The target is FlgN, a flagellar protein from Legionella. Its site is a largely helical surface bordered by an N-terminal loop, and the binder is a nanobody.

Target sequence: MAKNNTWYGLNLLPIYVEIVESQLEAAHAQLEKLQAAESQIEGIDPRTLMRLNKLYSSQKMDNWVFFDQCKQWRNSNPNTEQLRLIAYVEKNAAQLDLISRQILVLIESLQQKRRQEMADTGFDWLLKTFSGKSR

Starting nanobody: EVQLVESGGGLVQAGGSLRLFCAASGFTVEGNAIAWLRQAPGKRREWVALITVKGNIFYADSVKDRFTISRDNAKNTVSLQMNSLKPEDTAIYFCARLRGGRFDLWGQGTQVTVSS

Predicted complex (target, then binder):
């Protein structure tokens, strides 16, 4: 449905301004939470990381849609104010793309650290179990 | 699986009221932008009302002050209260999710017919 045809006219432009702002704001907040979580790897739920990876992978894959929609609006005779809002959507969509990529990189790093921590903990547990006095 | 399902459509006389419901499954309406759109026979689909992630609400000029969109996070639904209905409001009404710059999930639609 979405591509062949569909365009949403200039009447949806103010809504897209709010949408891209909201998504960018949420992405910034998520990045901050993930950065804070780097110091407390044991507190990170692996299922949450998987869910976030799926979410931001999907966001990254779909981000081009903002630019294609803006291209169609530019071709539909917008006035000066509408041109300014179109540029604003494009700018925020570009930022959203960058932040989404940063989040995905950080998720991968946290997943690797958690796998390494689990392996180290298992090894320490094994050593404690078998290293008693002198076995 | 993610899904939107509309209900509450029907036949109503001009000046009457009707309430539509949109039930989400596989995701929550909280944290998502959900819109109502409509398509009258022979016309292009047009958006009608939207509630954003942050809870901000937008209406098309043609329905402002007559229609009210609301979100019920506990029931995972979005509803559209339609008052002072006119024959030109006759259409198939759809709920849809707006994400990533497009309406990426649609319900099947519910018919609203306003007779004079």
């Amino acid at each position: 449905m979405a591509k062949n045809n569909t365009w949403y006219g200039l009447n949806l432009l103010p809504i897209y301004v709010e949408i891209v702002e909201s998504q960018l704001e949420a992405a910034h907040a998520q990045l901050e939470k993930l950065q804070a979580a780097e110091s407390q790897i044991e507190g990170i739920d692996p299922r949450t990381l998987m869910r976030l990876n799926k979410l931001y992978s999907s966001q990254k894959m779909d981000n081009w849609v903002f630019f294609d929609q803006c291209k169609q609006w530019r071709n539909s005779n917008p006035n000066t104010e509408q041109l300014r809002l179109i540029a604003y959507v494009e700018k925020n969509a570009a930022q959203l793309d960058l932040i989404s990529r940063q989040i995905l990189v950080l998720i991968e790093s946290l997943q690797q650290k958690r796998r390494q921590e689990m392996a180290d903990t298992g090894f320490d547990w094994l050593l404690k179990t078998f290293s008693g006095k002198s076995r | 699986e993610v899904q939107l399902v509309e209900s509450g459509g029907g036949l109503v006389q001009a000046g009457g009221s009707l309430r539509l419901f949109c039930a989400a499954s596989g995701f929550t309406v909280e944290g998502n932008a959900i819109a109502w759109l409509r398509q009258a026979p022979g016309k292009r689909r047009e958006w009608v009302a939207l509630i954003t992630v942050k809870g901000n609400i937008f209406y098309a000029d043609s329905v402002k002050d007559r229609f009210t969109i609301s979100r019920d996070n506990a029931k995972n639904t979005v509803s559209l209260q339609m008052n002072s209905l006119k024959p030109e409001d006759t259409a198939i009404y759809f709920c849809a999710r707006l994400r990533g710059g497009r309406f990426d999930l649609w319900g099947q639609g519910t018919q609203v017919t306003v007779s004079s």

Structures and outcomes alike come from a model's prediction of the interface, not from measurement. Numbering is sequential along each chain and follows no antibody scheme. Each step alters the reference, the best nanobody so far, and its replacements carry forward only if they improve on it.

Q: Thr52 lies in CDR2 of the starting nanobody, which has no reliable pose from which to read contacts. Does Thr52→Ser leave predicted binding intact?

A: Yes, and it is predicted to improve it, making this the reference. Ser52 hydrogen-bonds to target Glu18. Losing threonine's methyl group may let the hydroxyl approach more easily.

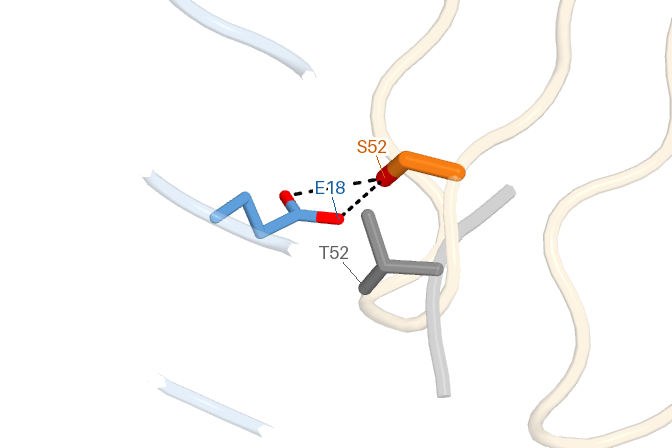
Thr52→Ser beside target Glu18, with the old side chain gray, the new one orange and the target blue. Dashes in these pictures mark polar contacts in a single prediction; the description keeps to bonds found in a majority of the models.

Q: Phe58 in CDR2 rests on target Ile15, and Phe103 in CDR3 on target Tyr8. If built, would Phe58→Leu + Phe103→Leu beat the reference?

A: Probably not; it is predicted to fall short. The pose becomes uncertain. Leucine may cover these surfaces less well, though neither replacement can be blamed alone.

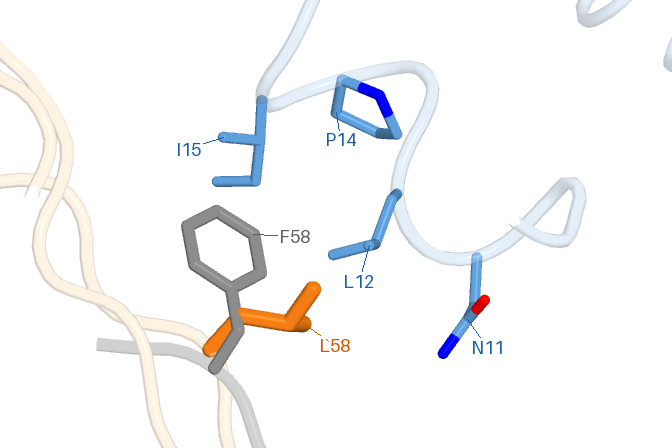
Phe58→Leu with target Asn11, Leu12, Pro14 and Ile15.

Q: The backbone of Gly101 in CDR3 hydrogen-bonds to target Tyr16. Would Gly101→Asn count as affinity-maturing?

A: No, it sharply erodes predicted affinity. No dependable pose remains, perhaps because a polar side chain fits poorly here.

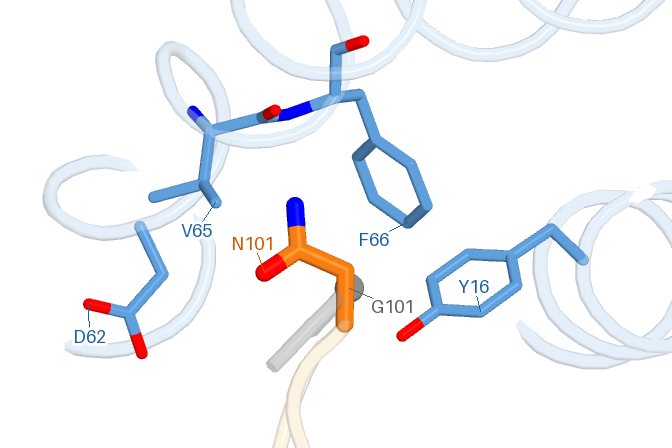
Gly101→Asn with target Tyr16, Asp62, Val65 and Phe66.

Q: Leu50 in CDR2 lies against target Ile15. Does Leu50→Glu leave binding intact?

A: No, it severely impairs modelled binding. The nanobody cannot be placed reliably, plausibly because a charge now faces a hydrocarbon side chain.

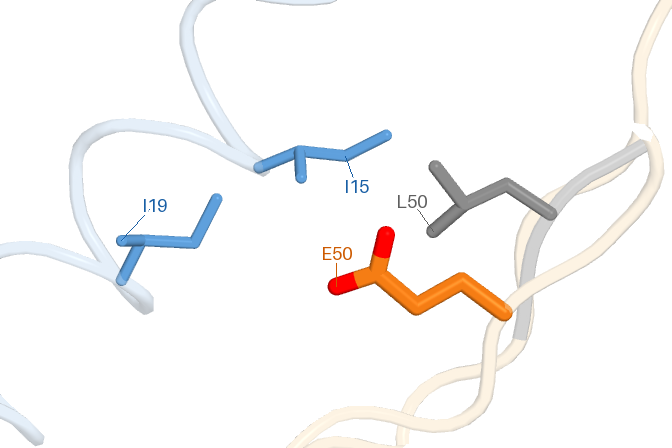
Leu50→Glu with target Ile15 and Ile19.

Q: Leu98 in CDR3 nestles against target Tyr16 and Ile19. Would a Leu98→Gln variant bind better than the reference?

A: Probably not; it is expected to fall far short. Its contacts are unresolved, but glutamine's amide probably sheds water here without gaining a partner.

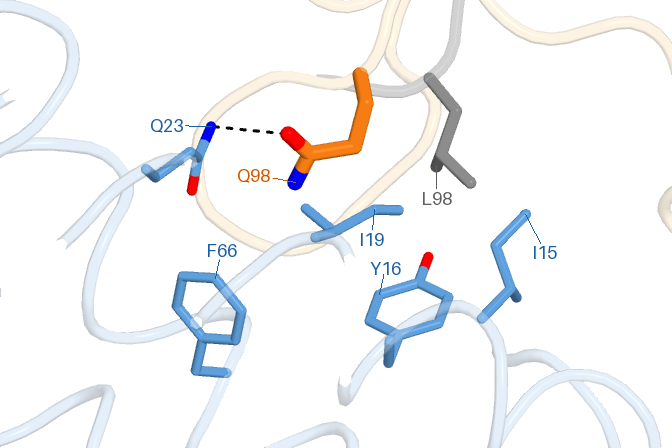
Leu98→Gln among target Ile15, Tyr16, Ile19, Gln23 and Phe66.

Q: Would Leu98→Tyr, at that same contact with target Tyr16 and Ile19, mature affinity?

A: No, computed affinity drops steeply, again without a clear pose. Tyrosine may be too bulky, suggesting that size matters here alongside nonpolar character.

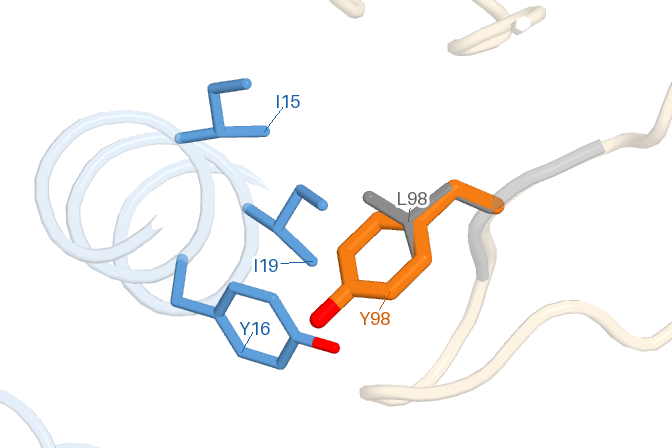
Leu98→Tyr laid onto the earlier pose, with target Ile15, Tyr16 and Ile19.

Q: Phe58 still sits on target Ile15. Does Phe58→Asp preserve binding?

A: No, predicted binding suffers greatly and the pose is unsettled. As at binder position 50, a carboxylate seems ill suited to facing target Ile15.

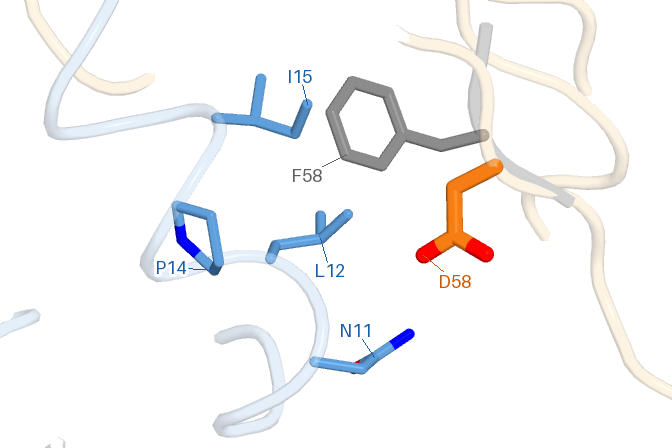
Phe58→Asp with target Asn11, Leu12, Pro14 and Ile15.

Q: Asn56 in CDR2 hydrogen-bonds to target Glu18, and the Gly101 backbone to target Tyr16. If built, would Asn56→Met + Gly101→Pro outdo the reference?

A: Most likely, yes. Predicted binding improves, and both replacements carry forward. Pro101 keeps the backbone bond and presses against target Tyr16, Asp62, Val65 and Phe66, while Met56 only grazes target Glu18.

The pose shifts, costing Lys54 a salt bridge to target Glu21, Leu98 its contact with target Tyr16, and Gly100 a backbone hydrogen bond to target Gln23. Proline may compensate by stiffening the loop and covering a mostly nonpolar patch, but its share cannot be separated from methionine's.

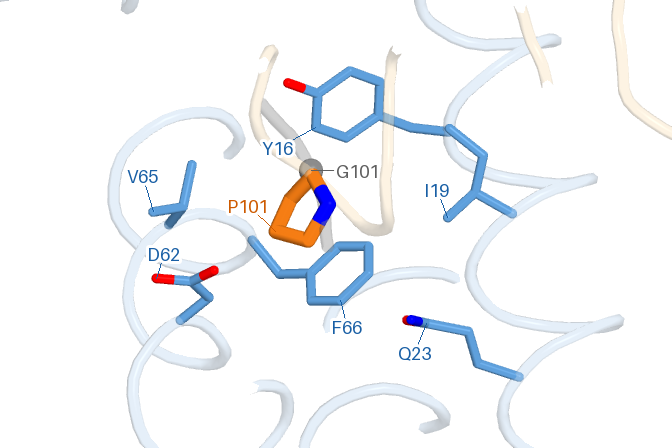
Gly101→Pro among target Tyr16, Ile19, Gln23, Asp62, Val65 and Phe66.

Q: Phe103 leans on target Tyr8 in this reference too. Is Phe103→Leu alone an affinity-maturing change?

A: No, it erodes predicted affinity. Leu103 finds no lasting contact, although framework Leu37 and Trp47 now reach target Thr6, and Met56 reaches target Pro14. These gains apparently cannot replace the pairing of two aromatic rings.

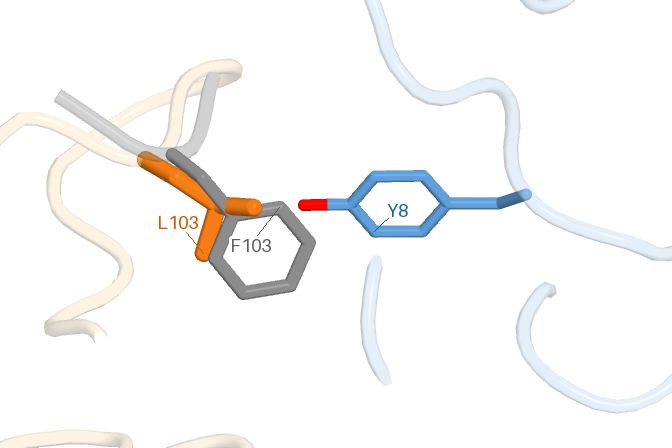
Phe103→Leu beside target Tyr8.

Q: In CDR3, Gly100 skims target Ile19 and Gln23, while Arg102 lies against target Asp62 in a salt bridge. Does Gly100→Glu + Arg102→His leave binding intact?

A: No, modelled binding is badly impaired, with no trustworthy pose. Glutamate may crowd the loop, and mostly neutral histidine would struggle to keep the salt bridge. Either could be responsible.

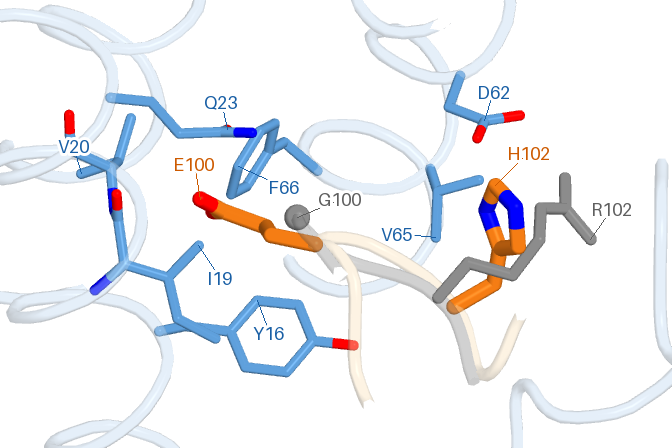
Gly100→Glu + Arg102→His laid onto the earlier pose, with target residues including Ile19, Gln23 and Asp62.

Q: Phe58 now covers target Pro14 and Ile15, and Arg102 pairs with target Asp62. Would Phe58→Tyr + Arg102→Leu beat the reference?

A: Probably not; they are predicted to be about even, so the reference stays. Tyr58 touches target Ile15 and hydrogen-bonds to target Glu18, while Leu102 rests against target Asp62 and Val65. These new contacts may offset the lost salt bridge.

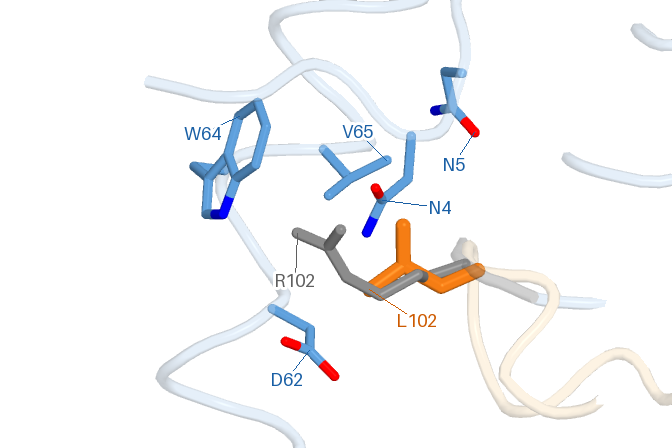
Arg102→Leu with target residues including Asp62, Trp64 and Val65.

Q: Ser52 hydrogen-bonds to target Glu18, and Pro101 contacts target Tyr16, Asp62, Val65 and Phe66. Would Ser52→Thr + Pro101→Ala mature affinity?

A: No, predicted affinity falls heavily and the pose becomes doubtful. The restored methyl group may hinder the hydrogen bond, and alanine lacks proline's rigid ring, but the two effects are entangled.

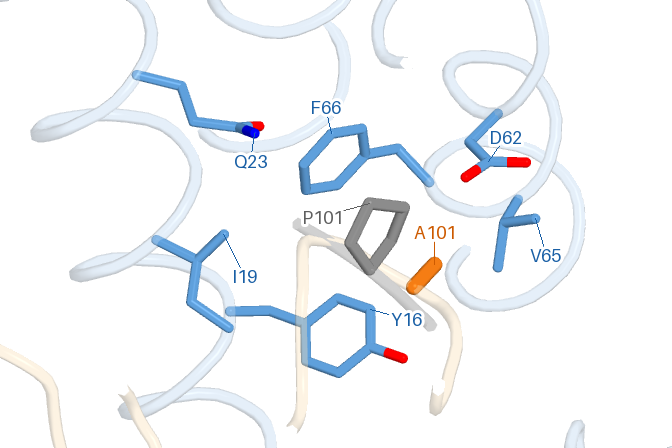
Pro101→Ala laid onto the earlier pose, with target residues including Tyr16, Asp62, Val65 and Phe66.

Q: Lys54 in CDR2 lies along target Glu18, and Pro101 occupies the patch around target Tyr16 and Phe66. Does binding survive Lys54→Val + Pro101→Arg intact?

A: No, it is predicted to be far weaker. No convincing pose emerges. A long, charged arginine plausibly suits that patch poorly, though valine may contribute to the loss.

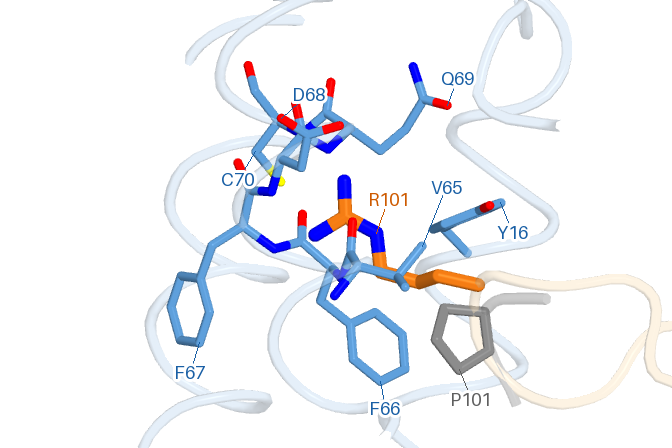
Pro101→Arg laid onto the earlier pose, with target Tyr16 and Val65 through Cys70.

Q: Phe58 remains against target Pro14 and Ile15. Assuming Phe58→Pro were built, would it bind better than the reference?

A: Most likely, yes, by a wide predicted margin, and it becomes the reference. Pro58 keeps the contact with target Ile15. Met56 settles onto target Pro14 and Ile15, and the Val53 backbone gains a hydrogen bond to target Glu18, although Pro101 loses its packing against target Tyr16. The compact, rigid ring may let the rest of CDR2 sit closer.

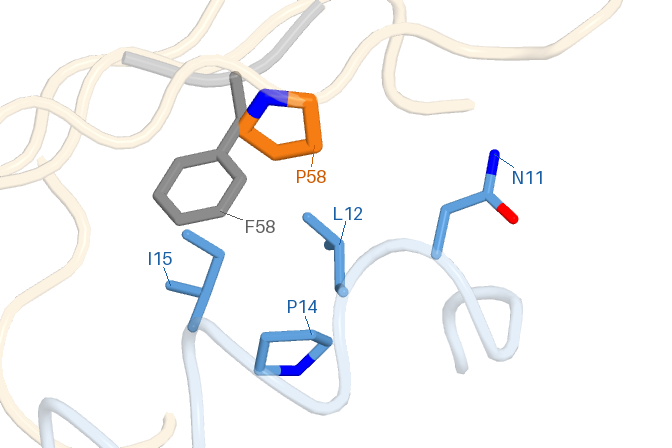
Phe58→Pro with target Asn11, Leu12, Pro14 and Ile15.

Q: Arg102 now touches target Met1 as well as its salt-bridge partner, target Asp62. Is Arg102→Lys affinity-maturing?

A: No, computed affinity stays flat, and arginine is retained. Lys102 keeps both the packing and the salt bridge with target Asp62, suggesting that the contact with target Met1 adds little.

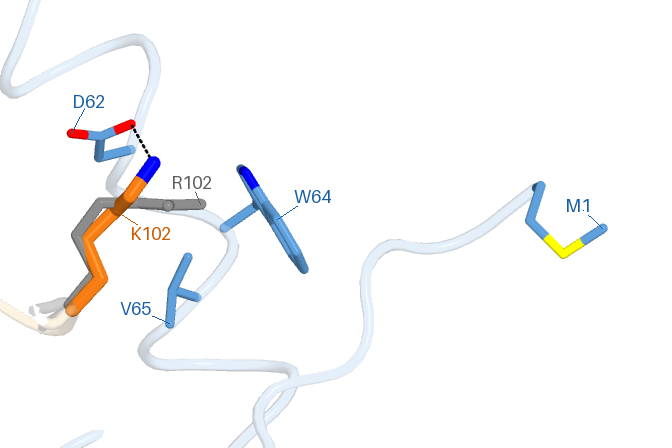
Arg102→Lys with target Met1, Asp62, Trp64 and Val65.

Q: Lys54 rests on target Glu18 and shares a backbone hydrogen bond with it. Does Lys54→Glu leave binding intact?

A: No, it impairs predicted binding. The nanobody adopts a different pose, with Glu54 against target Ala26. Repulsion from target Glu18 is a plausible cause.

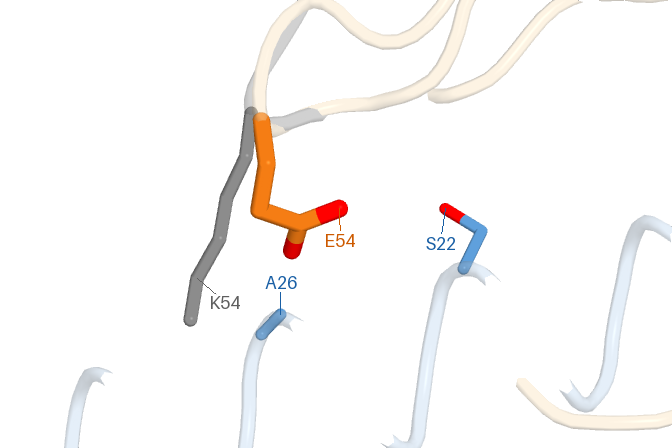
Lys54→Glu with target Ser22 and Ala26, the old binder laid onto the new pose.

Q: Leu98 contacts target Ile19, and Phe103 contacts target Tyr8. If built, would Leu98→Asn + Phe103→Tyr surpass the reference?

A: Probably not; it is predicted to fall far short, and its pose is unresolved. A polar amide at binder position 98 echoes the earlier glutamine result, but the new tyrosine hydroxyl could also play a part.

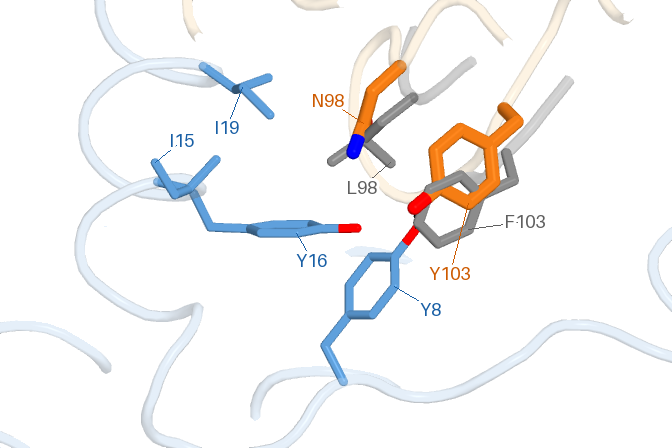
Leu98→Asn + Phe103→Tyr with target Tyr8, Ile15, Tyr16 and Ile19.

The best design overall carries Thr52→Ser + Asn56→Met + Phe58→Pro + Gly101→Pro. It is predicted to bind far better than the start, with moderate confidence in the modelled interface.

Final nanobody: EVQLVESGGGLVQAGGSLRLFCAASGFTVEGNAIAWLRQAPGKRREWVALISVKGMIPYADSVKDRFTISRDNAKNTVSLQMNSLKPEDTAIYFCARLRGPRFDLWGQGTQVTVSS

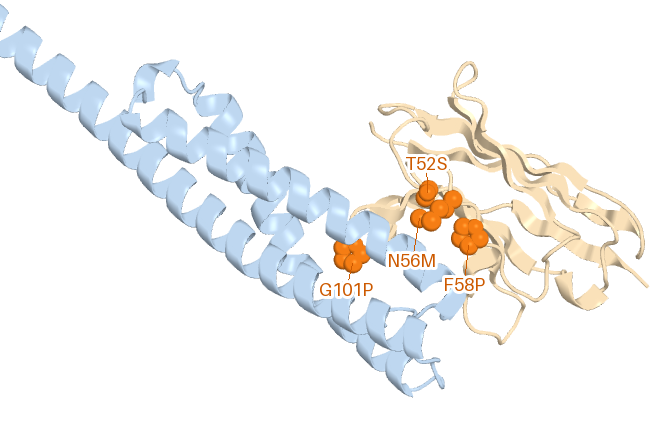
The final complex, with the target pale blue, the binder pale orange and the side chains that differ from the start as orange spheres.

The predictions favor a binder that covers the target's Ile15 and Ile19 with nonpolar side chains while offering hydrogen bonds to its Glu18. In CDR2, that means Leu50, Met56 and a compact Pro58 around target Ile15, with a small Ser52 and backbone bonds at Val53 and Lys54 engaging target Glu18. Framework Trp47 lies on target Tyr8, Asn11 and Leu12, and Tyr59 makes a backbone bond with target Asn11, though neither binder position is varied.

In CDR3, the predictions favor leucine at 98 against target Ile19, proline at 101 against target Val65 and Phe66, and phenylalanine at 103 against target Tyr8. Binder position 102, facing target Asp62, is more forgiving: it accepts arginine, lysine or, alongside Tyr58, leucine. They disfavor acidic side chains at binder positions 50, 54 and 58, polar or oversized ones at 98, and asparagine or probably arginine at 101.